The target is a carrier domain-containing protein, or possibly a single domain of one. The site is a largely helical surface, with exposed leucines and valines bordered by acidic side chains and loops.

Target sequence: MNNAEKLKELVLDVLLIDDDQYHVDLNRADVSTWDSLGVVALAVGVHETFDHHMTPDEAVAVQSVRDIVSYLESKGLTFEES

The binder is a 119-residue nanobody, starting from this sequence: EVQLVESGGGLVQAGGSLRLSCAASGFDYDFVVAGWYRQAPGKQRVVVASIFSEDMILYANSVKGRFTISRDNAKNTVYLQMNSLKPEDTAVYYCARIDKYRGRLVRSWGQGTQVTVSS

Backbone model:
Amino acid sequence: MNNAEKLKELVLDVLLIDDDQYHVDLNRADVSTWDSLGVVALAVGVHETFDHHMTPDEAVAVQSVRDIVSYLESKGLTFEES
Amino acid sequence: EVQLVESGGGLVQAGGSLRLSCAASGFDYDFVVAGWYRQAPGKQRVVVASIFSEDMILYANSVKGRFTISRDNAKNTVYLQMNSLKPEDTAVYYCARIDKYRGRLVRSWGQGTQVTVSS
């Protein structure tokens, strides 16, 4: 799977949302399961999936899936549509 | 599913302390995160503390500096030390976990323990 597919799968699993709810601009404010437990679980998942450890400040700063993409791009990953 | 058993709730006067414990069984699952939620009468259940490791802990603003979450990996137990308790902390407290089982994430809840803080 490419990086975008890996991230999508992680987000769907952590947030317990359906495939049709997912989009890159999905915002924490619109997802009730994206509370601080969800924030920590996403950060752990990013570390396990992409081998980049988010600090608590970095994890809390994420407000949308696009913010996770931007974080990973800053670490040298590429996100391409597949 | 992971089974979660909370303990340590009770009645305490304002300013007092309680320590909640959440023991997990069902060790076929890989730990991802644990947290404590609370639900006051007539309100939604909200997270007050979350932990992956001692370097990854988040608190709700309303409990920062008063509550401390910790985890004992060997005992598979998560704790919530609650100090300087206020009447507004009165709620049912629930332990929650997210674990990985066969490549999928599973969210589990305890049954809850009542915390009552009298003025």

Numbering runs sequentially along each chain, without an antibody scheme. Every structure and binding outcome here is a prediction, with no experimental measurement behind it. Each mutant makes one replacement in the template, meaning the best design so far, and is compared with it.

Q: What is your best estimate: does F52V strengthen, weaken or preserve binding?

A: It weakens it, by this estimate. In the binder's CDR2 loop, Phe52 rests against target Val44. Valine touches both target Val40 and Val44, but binder Ser50 loses its hydrogen bonds to target Ser36 and the Leu37 backbone, which may account for the decline.

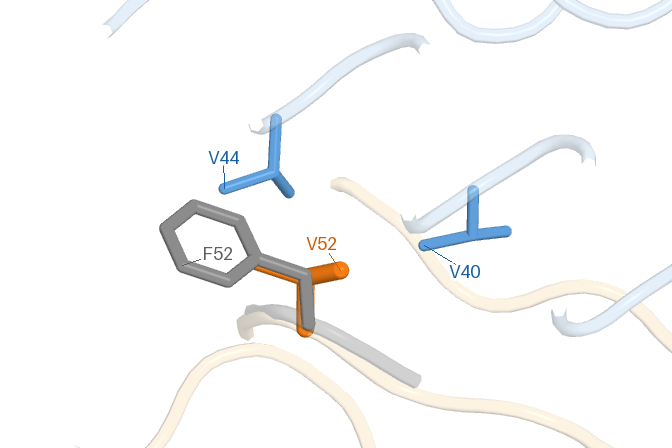
F52V beside target Val40 and Val44, with the old side chain gray, the new one orange and target residues blue. These views use one predicted model apiece and draw its polar contacts as dashes; the text goes by what most predictions agree on, which may be fewer bonds.

Q: If D55G were the only difference from the template, would binding remain the same?

A: No, it is predicted to fall sharply. Asp55 in CDR2 only grazes target Pro56, yet the mutant has no reliable bound arrangement. That faint contact does not explain the loss; glycine may make the loop too flexible.

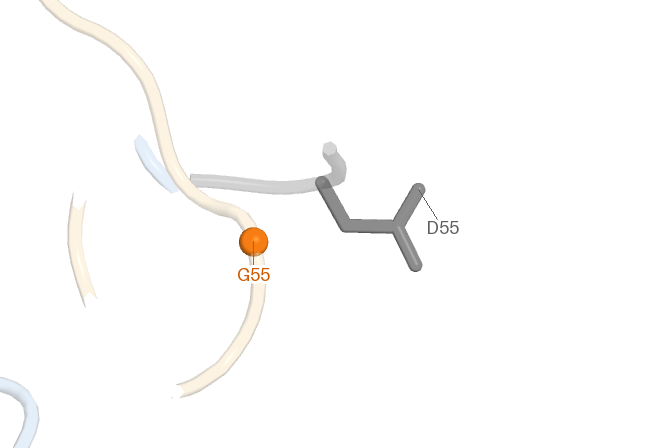
D55G laid onto the template's pose, with no target residue close enough to draw.

Q: How would you characterise the impact of K100L on the bound state?

A: The modelled bound state is destabilised. Lys100 in CDR3 forms a salt bridge with target Glu48. Leucine still touches that glutamate but cannot pair with its charge, a likely cost. Binder Ser50 also loses its hydrogen bond to the target backbone.

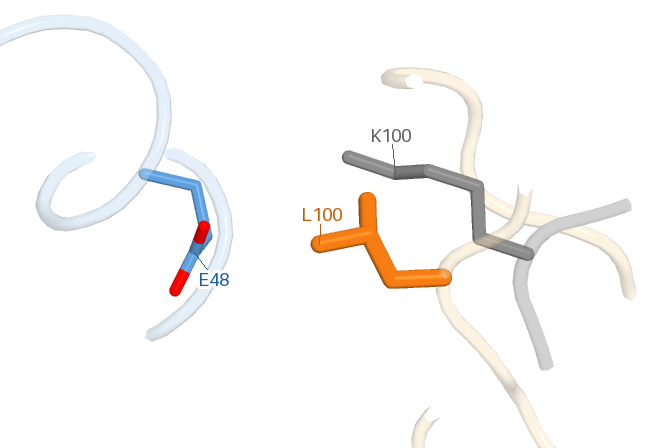
K100L beside target Glu48.

Q: Claim: the R107V mutant binds better than the template. Agree or disagree?

A: Disagree; it is predicted to bind far worse. Arg107 in CDR3 hydrogen-bonds to the backbone of target Val14 and lies against Leu16. Valine is short and its side chain cannot donate that bond, which may be why the mutant cannot be placed with confidence.

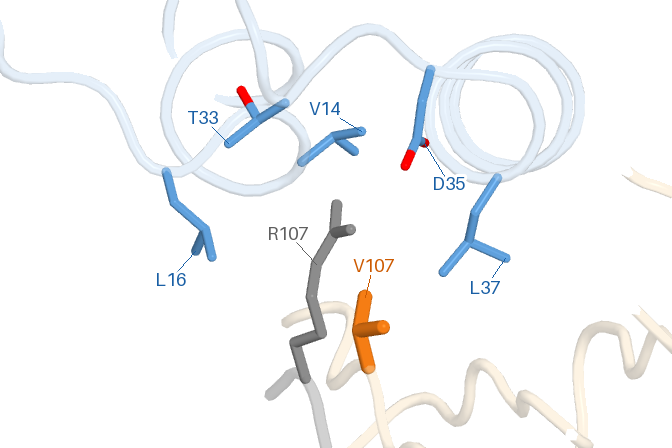
R107V with target Val14, Leu16, Thr33, Asp35 and Leu37.

Q: Would ordering V33K give me a better binder than I have now?

A: No, expect a much worse one. Val33 in CDR1 sits against target Leu37 and Val40, and with lysine no convincing complex emerges. Burying a long, charged side chain on this greasy patch is probably too costly.

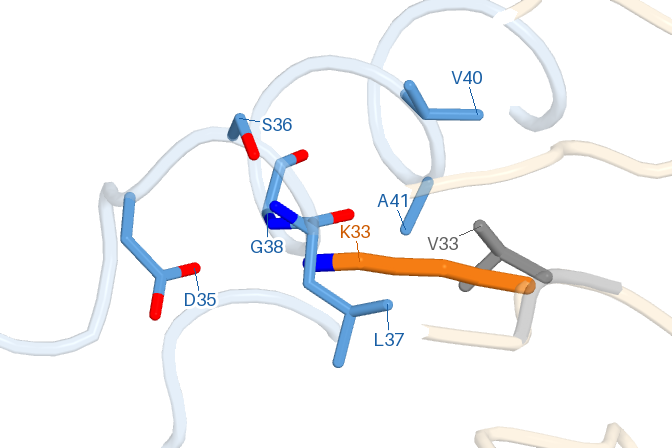
V33K laid onto the template's pose, near target Leu37, Val40 and Ala41.

Q: Consider Y101G. Does it raise, lower or preserve binding?

A: It lowers predicted binding greatly. Neither tyrosine nor glycine at this CDR3 position keeps steady contact with the target. Elsewhere, binder Val32 loses target Ala41, and binder Ser50 loses its bond to the target Leu37 backbone. The effect looks indirect, perhaps through loop shape.

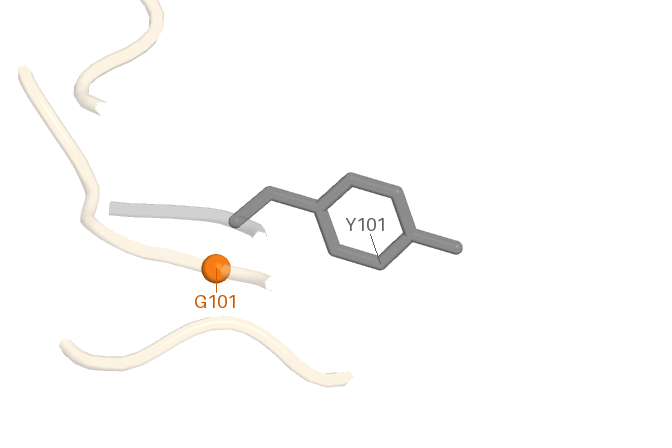
Y101G, with no target residue near enough to show.

Q: By your best estimate, does G35L strengthen, weaken or preserve binding?

A: It weakens it severely, by this estimate. Gly35 in CDR1 just brushes target Leu37, and the leucine mutant finds no dependable fit. There may be little room for a side chain here.

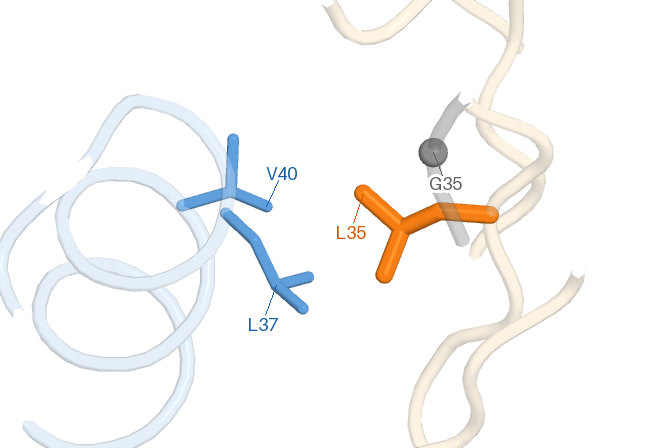
G35L beside target Leu37 and Val40.

Q: With R107G as the only change to the template, would binding stay the same?

A: No, computed binding drops steeply, and the binder's placement becomes uncertain. Glycine has no side chain to reach target Val14 or Leu16. Together with the valine result, this suggests that arginine's contacts matter.

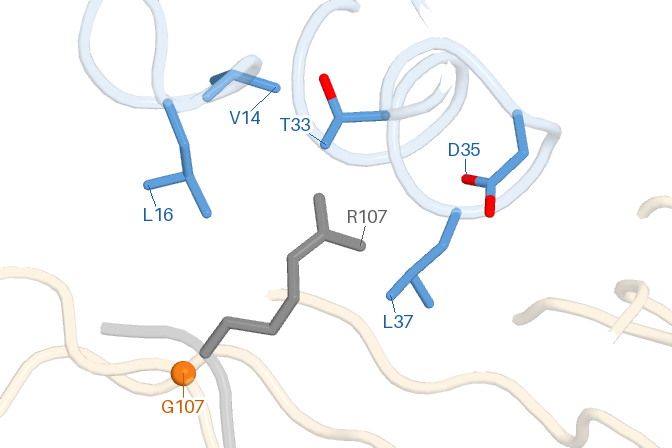
R107G laid onto the template's pose, with target Val14, Leu16, Thr33, Asp35 and Leu37.

Q: What impact does V33A have on the bound state?

A: The predicted bound state is stabilised, and this mutant becomes the template. Ala33 trades valine's contacts with target Leu37 and Val40 for one with Ala41. Binder Ser50 gains packing against target Ser36, as does binder Arg104 against target Asp13. A small nonpolar residue seems to let the surfaces settle closer, which also fits the lysine result.

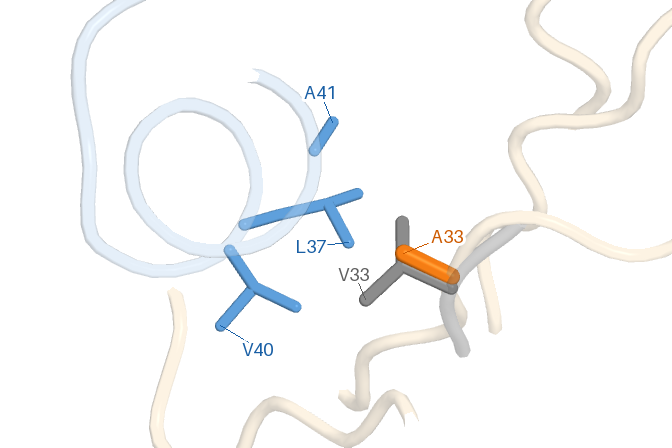
V33A with target Leu37, Val40 and Ala41.

Q: Claim: adding L105Y makes a better binder than the template. Agree or disagree?

A: Agree, it is predicted to bind better, and it joins V33A in the template. Leu105 in CDR3 touches target Asp13 and Val14. Tyrosine keeps both, reaches target Leu10, and adds a hydrogen bond to Glu48 and a backbone hydrogen bond with Asp13. Binder Ala33 also picks up target Val40. A broad ring with a polar tip appears well suited to a hydrophobic patch edged by acids.

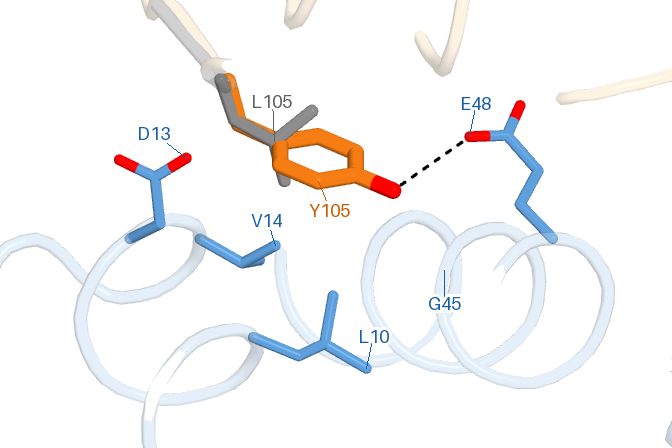
L105Y among target Leu10, Asp13, Val14, Gly45 and Glu48.

Q: Would I get a better binder by ordering V32P?

A: No, a far worse one is predicted. Val32 in CDR1 covers target Ala41 and Val44, whereas proline keeps only Val44. Its neighbour Ala33 loses target Val40, although CDR2 gains some packing. Proline's constrained backbone may distort CDR1.

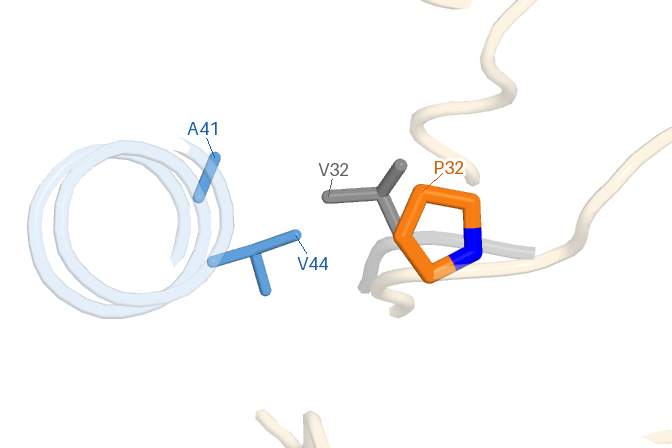
V32P beside target Ala41 and Val44.

Q: Take S50L. Does it raise, lower or preserve binding?

A: It lowers modelled binding substantially. Ser50 in CDR2 hydrogen-bonds to target Ser36 and the Leu37 backbone. Leucine offers only packing against those residues and Val40, while binder Ala33 loses target Val40 and Ala41. New contacts elsewhere apparently cannot make up for a small polar side chain in a tight space.

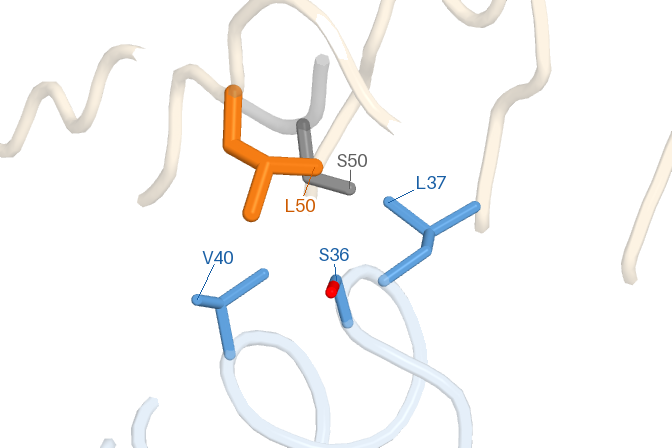
S50L with target Ser36, Leu37 and Val40.

Q: Would you estimate that A34S strengthens, weakens or preserves binding?

A: It preserves it, by this estimate. Alanine and serine at this CDR1 position both merely skim target Leu37, so the added hydroxyl seems to contribute little. The template keeps Ala34.

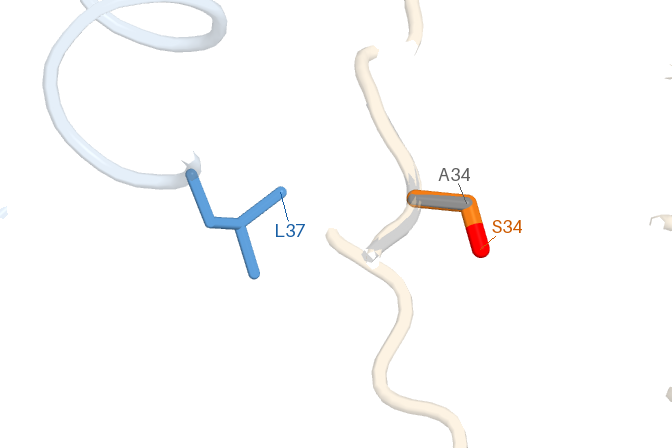
A34S beside target Leu37.

Q: If R107Y were the sole difference from the template, would binding remain the same?

A: Yes, it is predicted to stay about the same. Tyrosine retains the hydrogen bond to the target Val14 backbone and lies against both Val14 and Leu16, though binder Tyr105 loses its bond to target Glu48. Set beside valine and glycine, this suggests that reach and hydrogen bonding matter more here than charge. Arg107 stays.

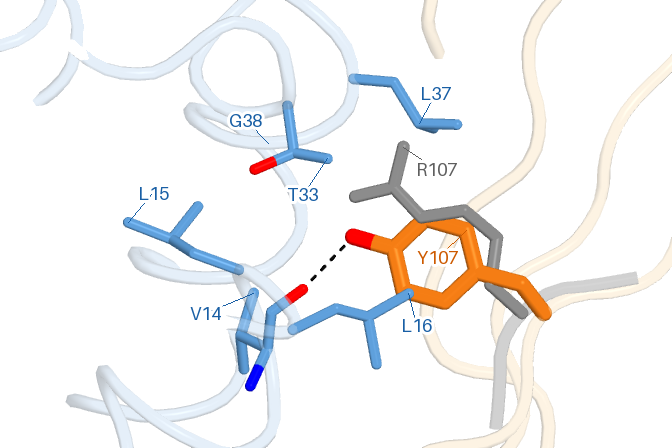
R107Y with nearby target residues including Val14, Leu16 and Thr33.

Q: How would you describe the effect of G35K on the bound state?

A: The computed bound state is strongly destabilised. Where glycine lightly touches target Leu37, lysine leaves no trustworthy pose. Both a greasy and a charged replacement fare badly, pointing to size as the likely problem.

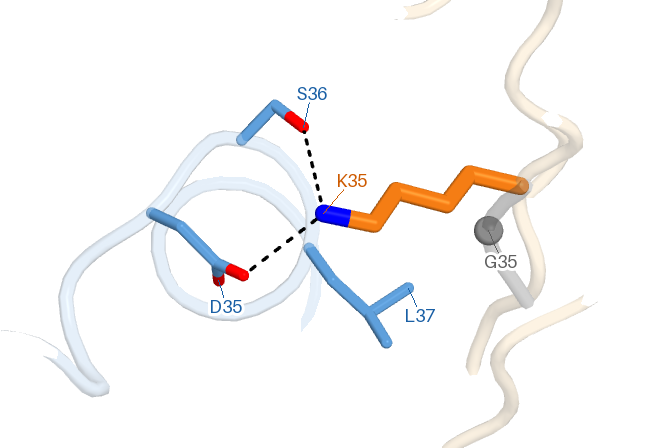
G35K near target Asp35, Ser36 and Leu37.

Q: Claim: the F52S mutant is a better binder than the template. Agree or disagree?

A: Agree, predicted binding improves, and the template takes on F52S. Serine touches target Val40 in place of phenylalanine's Val44. Binder Glu54 now settles against target Val44 and His47, hydrogen-bonding to the histidine. Removing the ring may let CDR2 approach, but valine's poorer result in the starting design suggests that the substitute must also be very small, unbranched or polar.

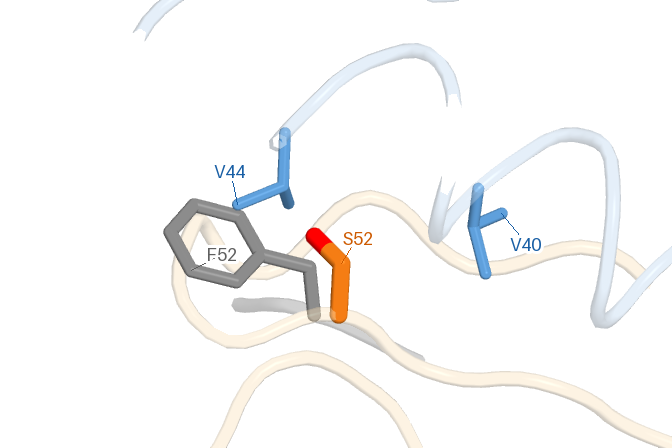
F52S beside target Val40 and Val44.

Q: Would ordering E54L improve on the binder I have now?

A: No, expect an equivalent one. Glu54 in CDR2 contacts target Val44 and hydrogen-bonds to His47 and His53. Leucine gives up the bonds but nestles against the same residues, so covering this patch may matter more than bonding to it. The template keeps Glu54.

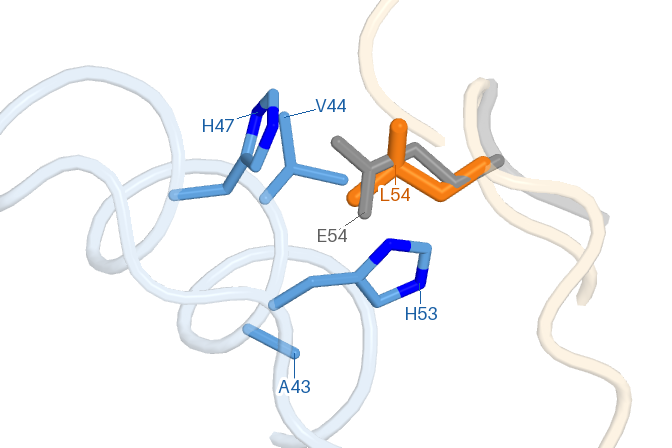
E54L with target Ala43, Val44, His47 and His53.

The best design overall carries V33A, F52S and L105Y. It is predicted to bind far better than the starting design, with a confidently modelled interface.

Final sequence: EVQLVESGGGLVQAGGSLRLSCAASGFDYDFVAAGWYRQAPGKQRVVVASISSEDMILYANSVKGRFTISRDNAKNTVYLQMNSLKPEDTAVYYCARIDKYRGRYVRSWGQGTQVTVSS

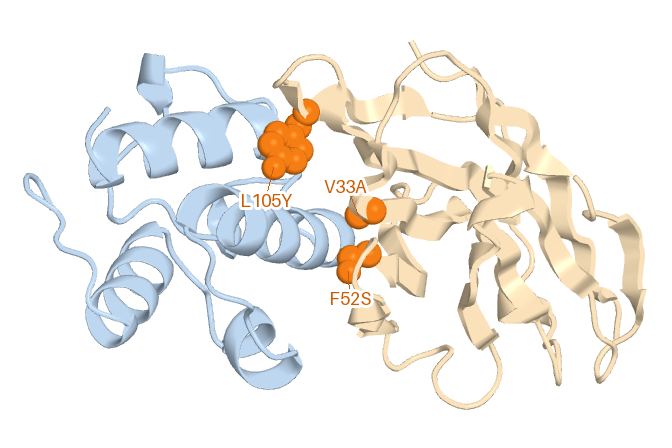
The final complex, with the target pale blue, the binder pale orange and side chains that differ from the start as orange spheres.

So what does this target want? The predictions favor a close fit over its Leu37, Val40, Ala41 and Val44. The binder supplies that with nonpolar Val32, Met56, Leu58 and Ile98, alongside small residues: alanine at 33, glycine at 35 and serine at 52. Next to this core, binder Ser50 hydrogen-bonds to target Ser36 and the Leu37 backbone, and framework Tyr37 bonds to target Asp35.

Around the rim, the favored design pairs binder Lys100 with target Glu48 and binder Arg104 with target Asp13. Binder position 105 benefits from tyrosine's mix of packing and hydrogen bonding, 107 suits a long hydrogen-bond donor such as arginine or tyrosine, and 54 accepts glutamate or leucine. The predictions argue against bulk at binder positions 33, 35 and 50, proline at 32, valine at 52, leucine at 100 and short residues at 107. They also disfavor glycine at 55 and 101, even though those positions hardly meet the target.